# Editing a minibinder against a carboxymuconolactone decarboxylase family protein

Target, a carboxymuconolactone decarboxylase family protein from Chloroflexota: MSRQTKYTPDQLTPEQREQYEVFQKTRKVRADGMMGGPFDPWLLNAELFQRLYSLAGMLWNRTSLDRGLVELAISITGKVYEANVEWTAHAPRAVEYGIPQDVMDTILKGERPVQASPDQLLMYDVSMALLVGHLLPKPLYDRAVATWGERGVVEITAVIGFYVLTSMSLNAFEVQVGPGQVTPFPRSDA

Starting binder, a 63-residue minibinder: SDPFEEWDGLDGYIAFLQIDIKTAKREAAENPGNTLLVAILKAEIKDVRKHLAKALAIKAARQ

Structure prediction before any mutation:
């Protein structure tokens, strides 16, 4: 469910329909014909959708970063922005790609996961510095470059920034988790 | 774990790469006088083709 007006594919403009069909050829649509997640609000501007979807695909499969660390950064972003769908989709993937469950549990509680591996803890510190501190202090920047290279650091900033955009879209349109899924950041009565 | 799980499997990812190339070619064709943009799009197409070749090789290996 979300605050967005529901659509069916035949209600779309020609430009929106083209992008919907791109999605349909490349990912599964829901039984009700909507795409789910942030893609439905993004479709309201077909050119925006096209640019964001292309970038999403690049970030998912075409960075130099370890996939578990990418999912960790996305999950941290979802925690900071309290985006239910983003956390629920990506935190289990982080675990699947080797981030310990207890590390993810610690992050969800709002605590620094001091038990994490050195690279996992570095990703947490870099992500929090960018998301909350709004700067990347030189000692942390130097460690990040030493670990992932300048290319990797650029890719980290792109992943985090893209998922801030994603989180904001999810929150603005009140996109909800699927039936039976836990809501990590409850919003009722607010 | 499947690196293509965000997609409709490997076939969905291959389709995405093919569409990305088609979109870049169309943009270049629509802007022939913008030589910088055309050069950027040609470089993008070359890079995406490299990834498409890798994805097609994975598909062949799974069969």
């Amino acid at each position: 469910m979300s605050r967005q007006t529901k659509y069916t594919p035949d209600q779309l403009t020609p430009e929106q329909r083209e992008q919907y069909e791109v999605f349909q050829k490349t990912r599964k649509v829901r039984a009700d014909g909507m795409m789910g997640g942030p893609f439905d609000p993004w479709l309201l501007n077909a050119e925006l959708f096209q640019r964001l979807y292309s970038l999403a695909g690049m970030l998912w499969n075409r960075t130099s970063l370890d996939r578990g660390l990418v999912e960790l950064a996305i999950s941290i972003t979802g925690k900071v922005y309290e985006a239910n769908v983003e956390w629920t989709a990506h935190a289990p993937r982080a675990v699947e790609y080797g981030i310990p469950q207890d590390v993810m549990d610690t992050i969800l509680k709002g605590e620094r996961p001091v038990q994490a591996s050195p690279d996992q803890l570095l990703m947490y510190d870099v992500s929090m510095a960018l998301l909350v501190g709004h700067l990347l202090p030189k000692p942390l920047y130097d460690r990040a470059v030493a670990t992932w290279g300048e290319r990797g650091v650029v890719e980290i900033t792109a992943v985090i920034g893209f998922y801030v955009l994603t989180s904001m879209s999810l929150n603005a349109f009140e996109v909800q988790v699927g039936p039976g899924q836990v809501t990590p950041f409850p919003r009722s009565d607010a | 774990s499947d690196p293509f799980e965000e997609w409709d499997g490997l076939d969905g990812y291959i389709a995405f790469l093919q569409i990305d190339i088609k979109t870049a070619k169309r943009e270049a064709a629509e802007n022939p006088g913008n030589t910088l943009l055309v050069a950027i799009l040609k470089a993008e197409i070359k890079d995406v083709r490299k990834h498409l070749a890798k994805a097609l090789a994975i598909k062949a290996a799974r069969q």

Everything reported here, structures and outcomes alike, is a model's prediction; nothing has been measured at the bench.

## D20E

Asp20 sits on the binder's first helix, where its side chain hydrogen-bonds to the target's Ser54. The mutation to glutamate keeps the negative charge and makes the side chain one carbon longer.

This mutant ranks better than the starting design. Glu20 keeps the hydrogen bond to Ser54 and now also packs against it. The likely reason is reach: the longer chain can touch the serine as well as bond to it. Glu20 is carried forward into the working design.

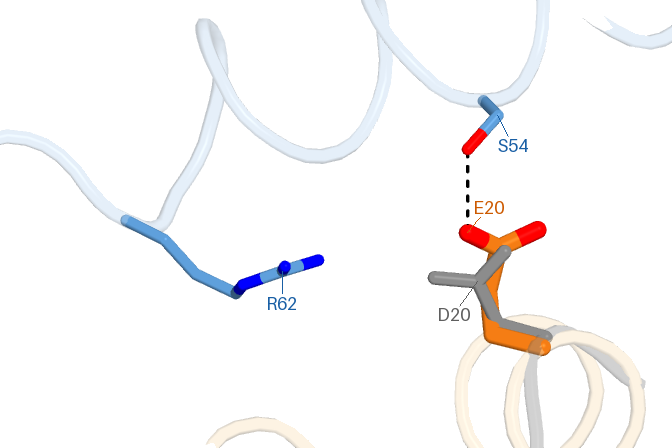
Close-up of D20E beside the target's Ser54 and Arg62, with the old side chain in gray, the new one in orange and the target's residues in blue. Only one of the repeated predictions is pictured each time, with dashes for its possible hydrogen bonds; the discussion ignores those that don't recur across predictions.

## F16N

Phe16, also on the first helix, lies against the target's Thr26, Tyr53, Ser54 and Gly57. Asparagine replaces this large aromatic ring with a small, polar amide.

Predicted binding is greatly reduced, and the working design keeps Phe16. The model finds no reliable placement for this mutant, so there are no new contacts to read. The loss probably reflects giving up a broad greasy surface for a polar group that cannot fill the same space.

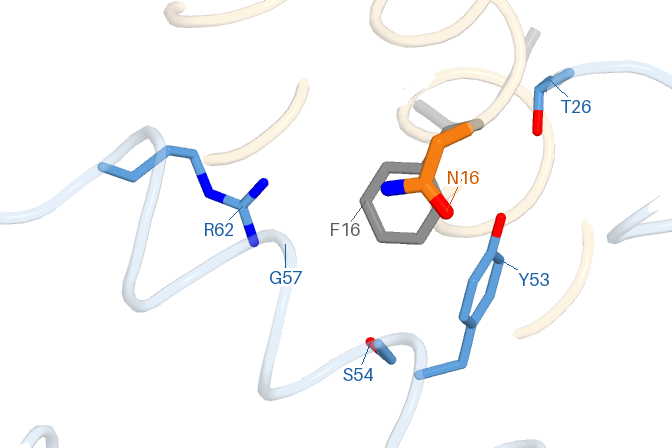
Close-up of F16N with the target's Thr26, Tyr53, Ser54, Gly57 and Arg62.

## W7L

Trp7 is in the loop before the first helix. It packs on the target's Thr26, Tyr53 and Gly57 and hydrogen-bonds to Asn61. Leucine is still hydrophobic, but it is smaller, has no aromatic ring and cannot form that hydrogen bond.

By the score, this mutant is far inferior, so Trp7 stays. Again the model gives no dependable pose. Hydrophobic character alone does not seem to be enough here; the missing ring, the missing hydrogen bond or both could be responsible.

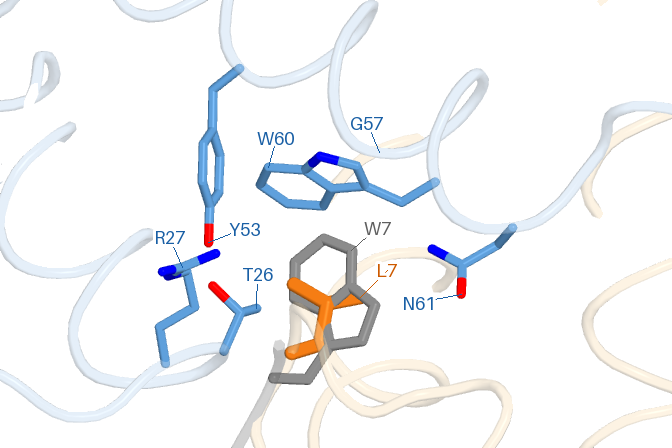
Close-up of W7L with the target's Thr26, Arg27, Tyr53, Gly57, Trp60 and Asn61.

## E6D

Glu6, next door in the same loop, forms salt bridges with the target's Arg27 and Arg93 and packs on Trp60 and Arg93. Its backbone also hydrogen-bonds to Arg27. Aspartate carries the same charge on a shorter chain.

Predicted binding is essentially unchanged, and the working design stays as it is. Asp6 keeps the backbone bond and the packing on Trp60, while its salt bridges are now with Arg67 and Arg93. It also sits near the target's Glu71, a like charge. With several arginines close by, a shorter acid can probably still find a partner.

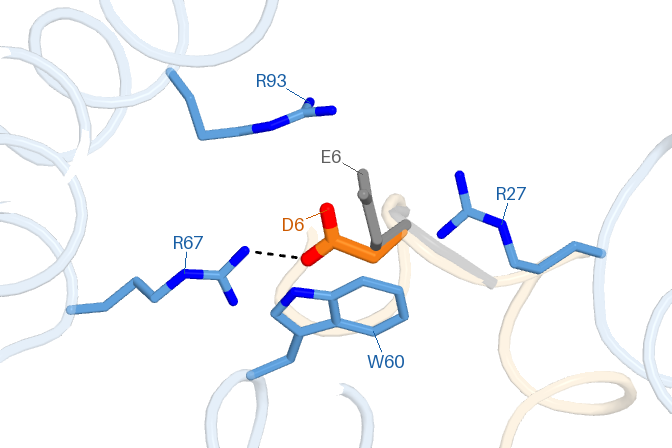
Close-up of E6D with the target's Arg27, Trp60, Arg67 and Arg93.

## P3K

Pro3 lies near the start of the binder, and its backbone hydrogen-bonds to the target's Asn61 and Arg67. Lysine brings a long, positively charged side chain to this position.

The mutant ranks about level with the working design, which is kept. The backbone bond to Asn61 survives, but the one to Arg67 goes, as does the packing of the binder's Ser1 on Tyr97. The lysine side chain gains no contact of its own, perhaps because a positive charge has little to gain near Arg67.

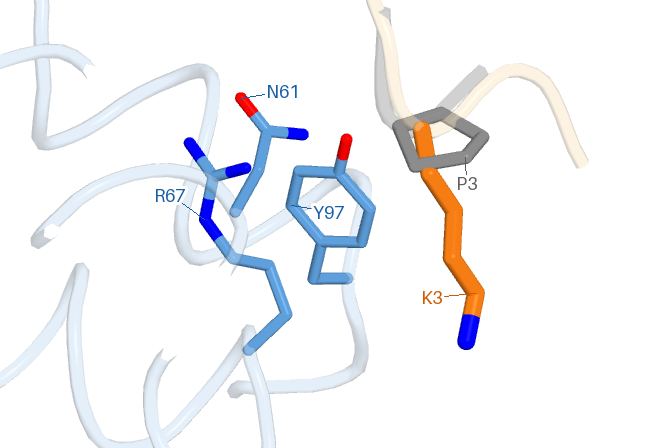
Close-up of P3K with the target's Asn61, Arg67 and Tyr97.

## E6V

This mutation returns to Glu6, with its salt bridges to Arg27 and Arg93 and its packing on Trp60 and Arg93. Valine removes the charge altogether and leaves a small hydrophobic side chain.

Here too the score hardly moves, and Glu6 remains. Val6 loses both salt bridges but keeps the backbone bond to Arg27 and the packing on Trp60 and Arg93. Taken with E6D, this suggests that the charge at position 6 adds little to predicted binding, and that the contacts both mutants retain may matter more.

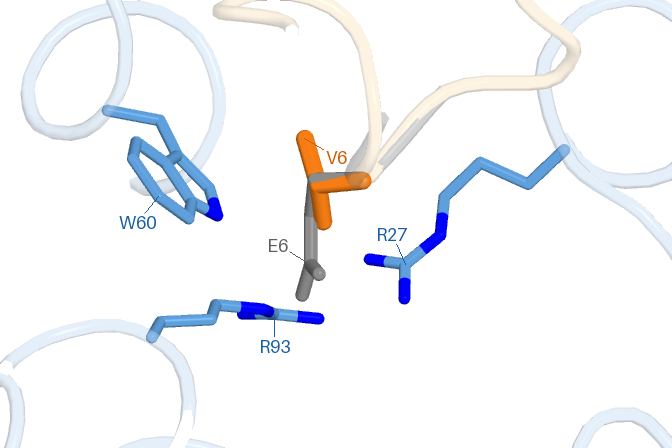
Close-up of E6V with the target's Arg27, Trp60 and Arg93.

## G12H

Gly12 is on the first helix, where it only grazes the target's Lys25 and Thr26. Histidine puts a sizeable ring where there was no side chain at all.

The mutant is computed to be strongly unfavorable, and Gly12 stays. His12 does pack on Thr26 and Arg27, and the binder's Asp8 gains a hydrogen bond to the backbone of Lys28. In exchange, the binder's Glu5 loses its salt bridge with Arg93, and Asp8 loses both its backbone pairing with Thr26 and its packing on Arg27. The added bulk probably disturbs the neighboring loop's fit.

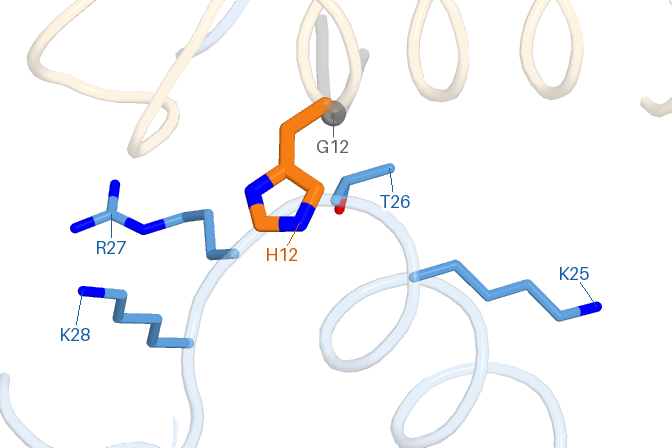
Close-up of G12H with the target's Lys25, Thr26, Arg27 and Lys28.

## E27D

Glu27, further along the first helix, has a salt bridge with the target's Arg51. Aspartate keeps the charge but shortens the side chain.

Predicted binding is unchanged, and Glu27 is retained. Asp27 has no lasting contact with the target, presumably because it is too short to keep hold of Arg51. That the score barely responds suggests this salt bridge contributes little.

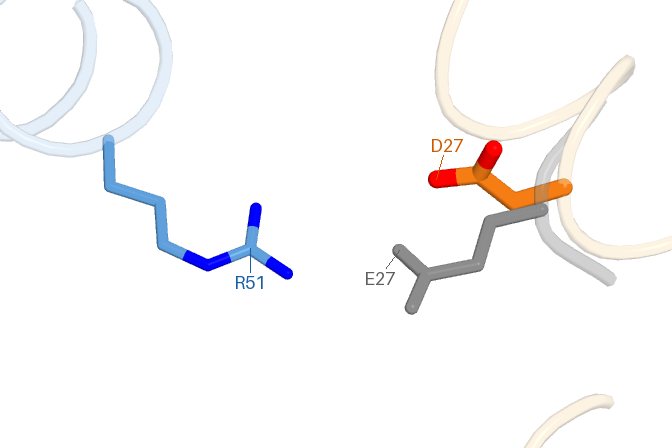
Close-up of E27D with the target's Arg51.

## Y13H

Tyr13, on the first helix, packs on the target's Asn61. Histidine is also aromatic, but smaller and more polar.

This mutant ranks worse, so the working design keeps Tyr13. His13 still packs on Asn61, while the backbone of the binder's Pro3 loses its hydrogen bond to Arg67. That same bond is lost in P3K at no clear cost, so it hardly explains the drop. The smaller ring may simply cover less surface, but the contacts do not settle the matter.

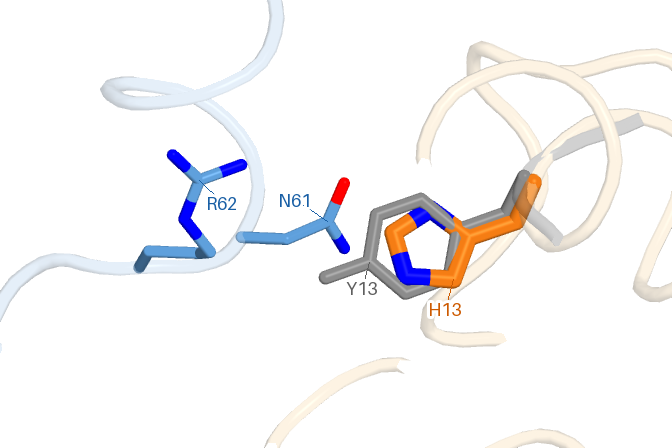
Close-up of Y13H with the target's Asn61 and Arg62.

## G12Q

Gly12 is changed again, from the same slight contact with Lys25 and Thr26. Glutamine is flexible and polar, and has no ring.

The result is far inferior by the score, and the glycine is kept. No trustworthy pose emerges, so the contacts cannot show what fails. As with histidine, the simplest inference is that a side chain of this size does not fit.

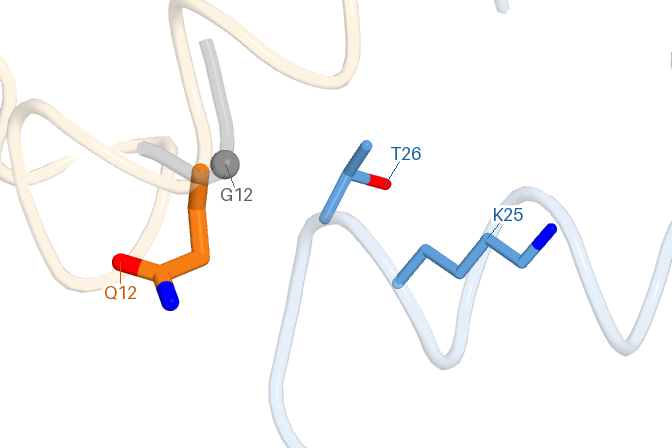
Close-up of G12Q with the target's Lys25 and Thr26.

## G12Y

Tyrosine is the largest replacement for Gly12 so far: a full aromatic ring with a hydroxyl, placed beside Lys25 and Thr26.

Predicted binding falls sharply once more, and Gly12 stays. The model cannot place this mutant with confidence either. Histidine, glutamine and tyrosine differ in shape and chemistry but share added bulk, which is therefore the likeliest problem.

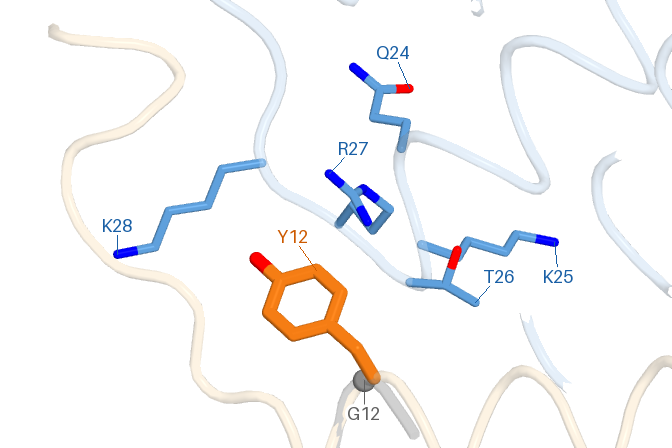
Close-up of G12Y, laid onto the earlier design's pose, with the target's Gln24, Lys25, Thr26, Arg27 and Lys28.

## W7F

Trp7 packs on Thr26, Tyr53 and Gly57 and hydrogen-bonds to Asn61. Phenylalanine keeps an aromatic ring but is smaller and cannot make the hydrogen bond.

The mutant scores about the same, and the working design retains Trp7. Phe7 packs on Thr26, Gly57 and Trp60, without the bond to Asn61 or the packing on Tyr53. Since leucine does so badly here, an aromatic ring appears to matter more than the hydrogen bond.

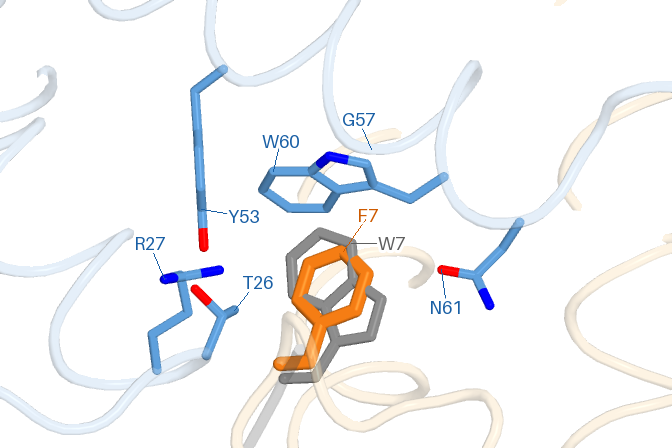
Close-up of W7F with the target's Thr26, Arg27, Tyr53, Gly57, Trp60 and Asn61.

## D8S

Asp8, at the end of the loop, pairs backbone to backbone with the target's Thr26 and packs on Arg27 and Lys28. Serine is smaller and uncharged.

This mutation is computed to be unfavorable, and Asp8 stays. Ser8 keeps the backbone pairing and the packing on Arg27, and its side chain hydrogen-bonds to the backbone of Lys28. What it lacks is a negative charge beside two positive residues, which is a plausible reason for the drop.

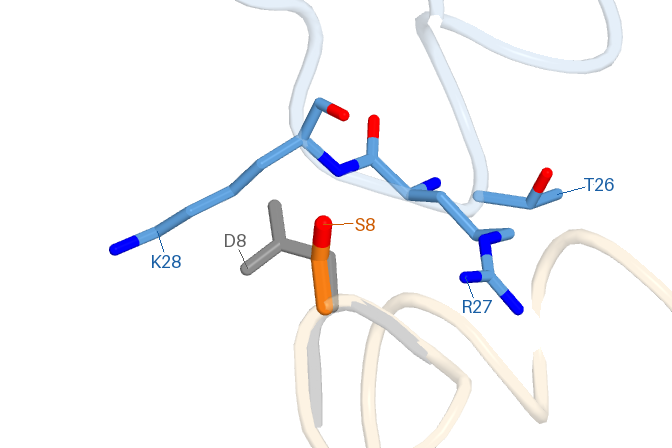
Close-up of D8S with the target's Thr26, Arg27 and Lys28.

## E5Y

Glu5, in the loop, forms a salt bridge with the target's Arg93 but also lies close to Glu96, a like charge. Tyrosine trades the charge for a large aromatic ring with a hydroxyl.

The mutant is superior by the score, and Tyr5 joins Glu20 in the working design. It packs on Arg67, Glu71, Arg93 and Tyr97 and hydrogen-bonds to Arg67 and Glu71. Elsewhere, the binder's Asp47 gains a salt bridge with Arg62. The broader contact, free of repulsion from Glu96, probably outweighs the lost salt bridge.

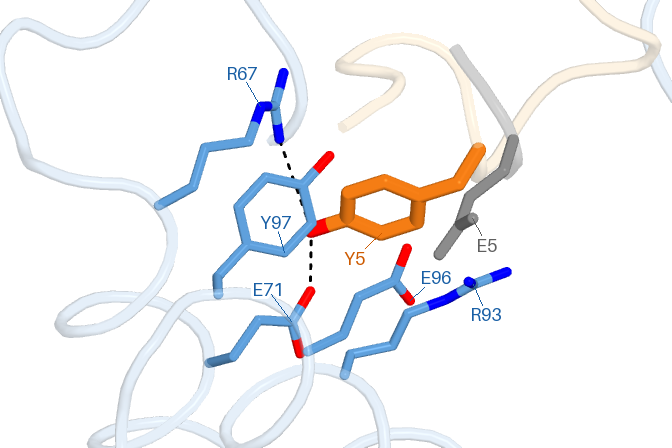
Close-up of E5Y with the target's Arg67, Glu71, Arg93, Glu96 and Tyr97.

## W7F, now alongside Tyr5

The same mutation is made in the updated design, where Trp7 packs on Thr26, Tyr53, Gly57 and Trp60 and hydrogen-bonds to Asn61.

This time it ranks better, and Phe7 is carried forward. The ring packs on Thr26, Gly57 and Trp60, again without the bond to Asn61. The binder's Leu17 gains packing on Arg62, while Asp47 loses its salt bridge there. Phenylalanine is clearly tolerated, but the contacts do not explain why it helps now and not before.

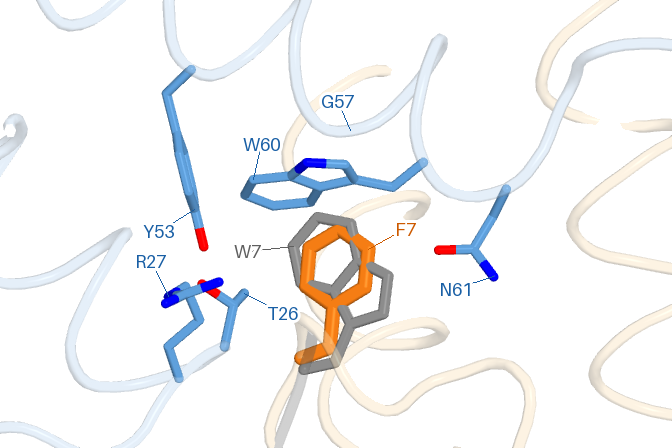
Close-up of W7F in the updated design, with the target's Thr26, Arg27, Tyr53, Gly57, Trp60 and Asn61.

## The final design

The best design overall carries D20E/E5Y/W7F and ranks far better than the starting binder: SDPFYEFDGLDGYIAFLQIEIKTAKREAAENPGNTLLVAILKAEIKDVRKHLAKALAIKAARQ

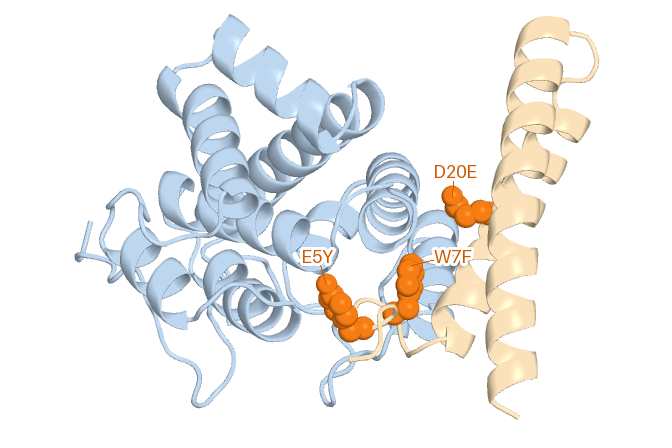
The whole final complex, with the target in pale blue, the binder in pale orange and the side chains that differ from the start as orange spheres.

## What this target wants from a binder

The predictions favor an aromatic core. Phe16 fills the patch formed by Thr26, Tyr53, Ser54 and Gly57, and a polar asparagine is a poor substitute. Position 7 wants an aromatic ring: tryptophan and phenylalanine both serve, with phenylalanine ahead only once Tyr5 is present, while leucine fails. Tyrosine is also preferred over histidine at position 13, though the reason is unclear.

Around that core, the predictions favor tyrosine over glutamate at position 5, where it can lie across Arg67, Glu71, Arg93 and Tyr97. They also favor an acid at position 8, beside Arg27 and Lys28, and glutamate over aspartate at position 20, against Ser54.

Position 12 is best left as glycine, since all three larger side chains tried there do badly. Positions 3, 6 and 27 look forgiving of the few changes tested. The results at 6 and 27 also carry a caution: a salt bridge visible in a model need not add much to predicted binding.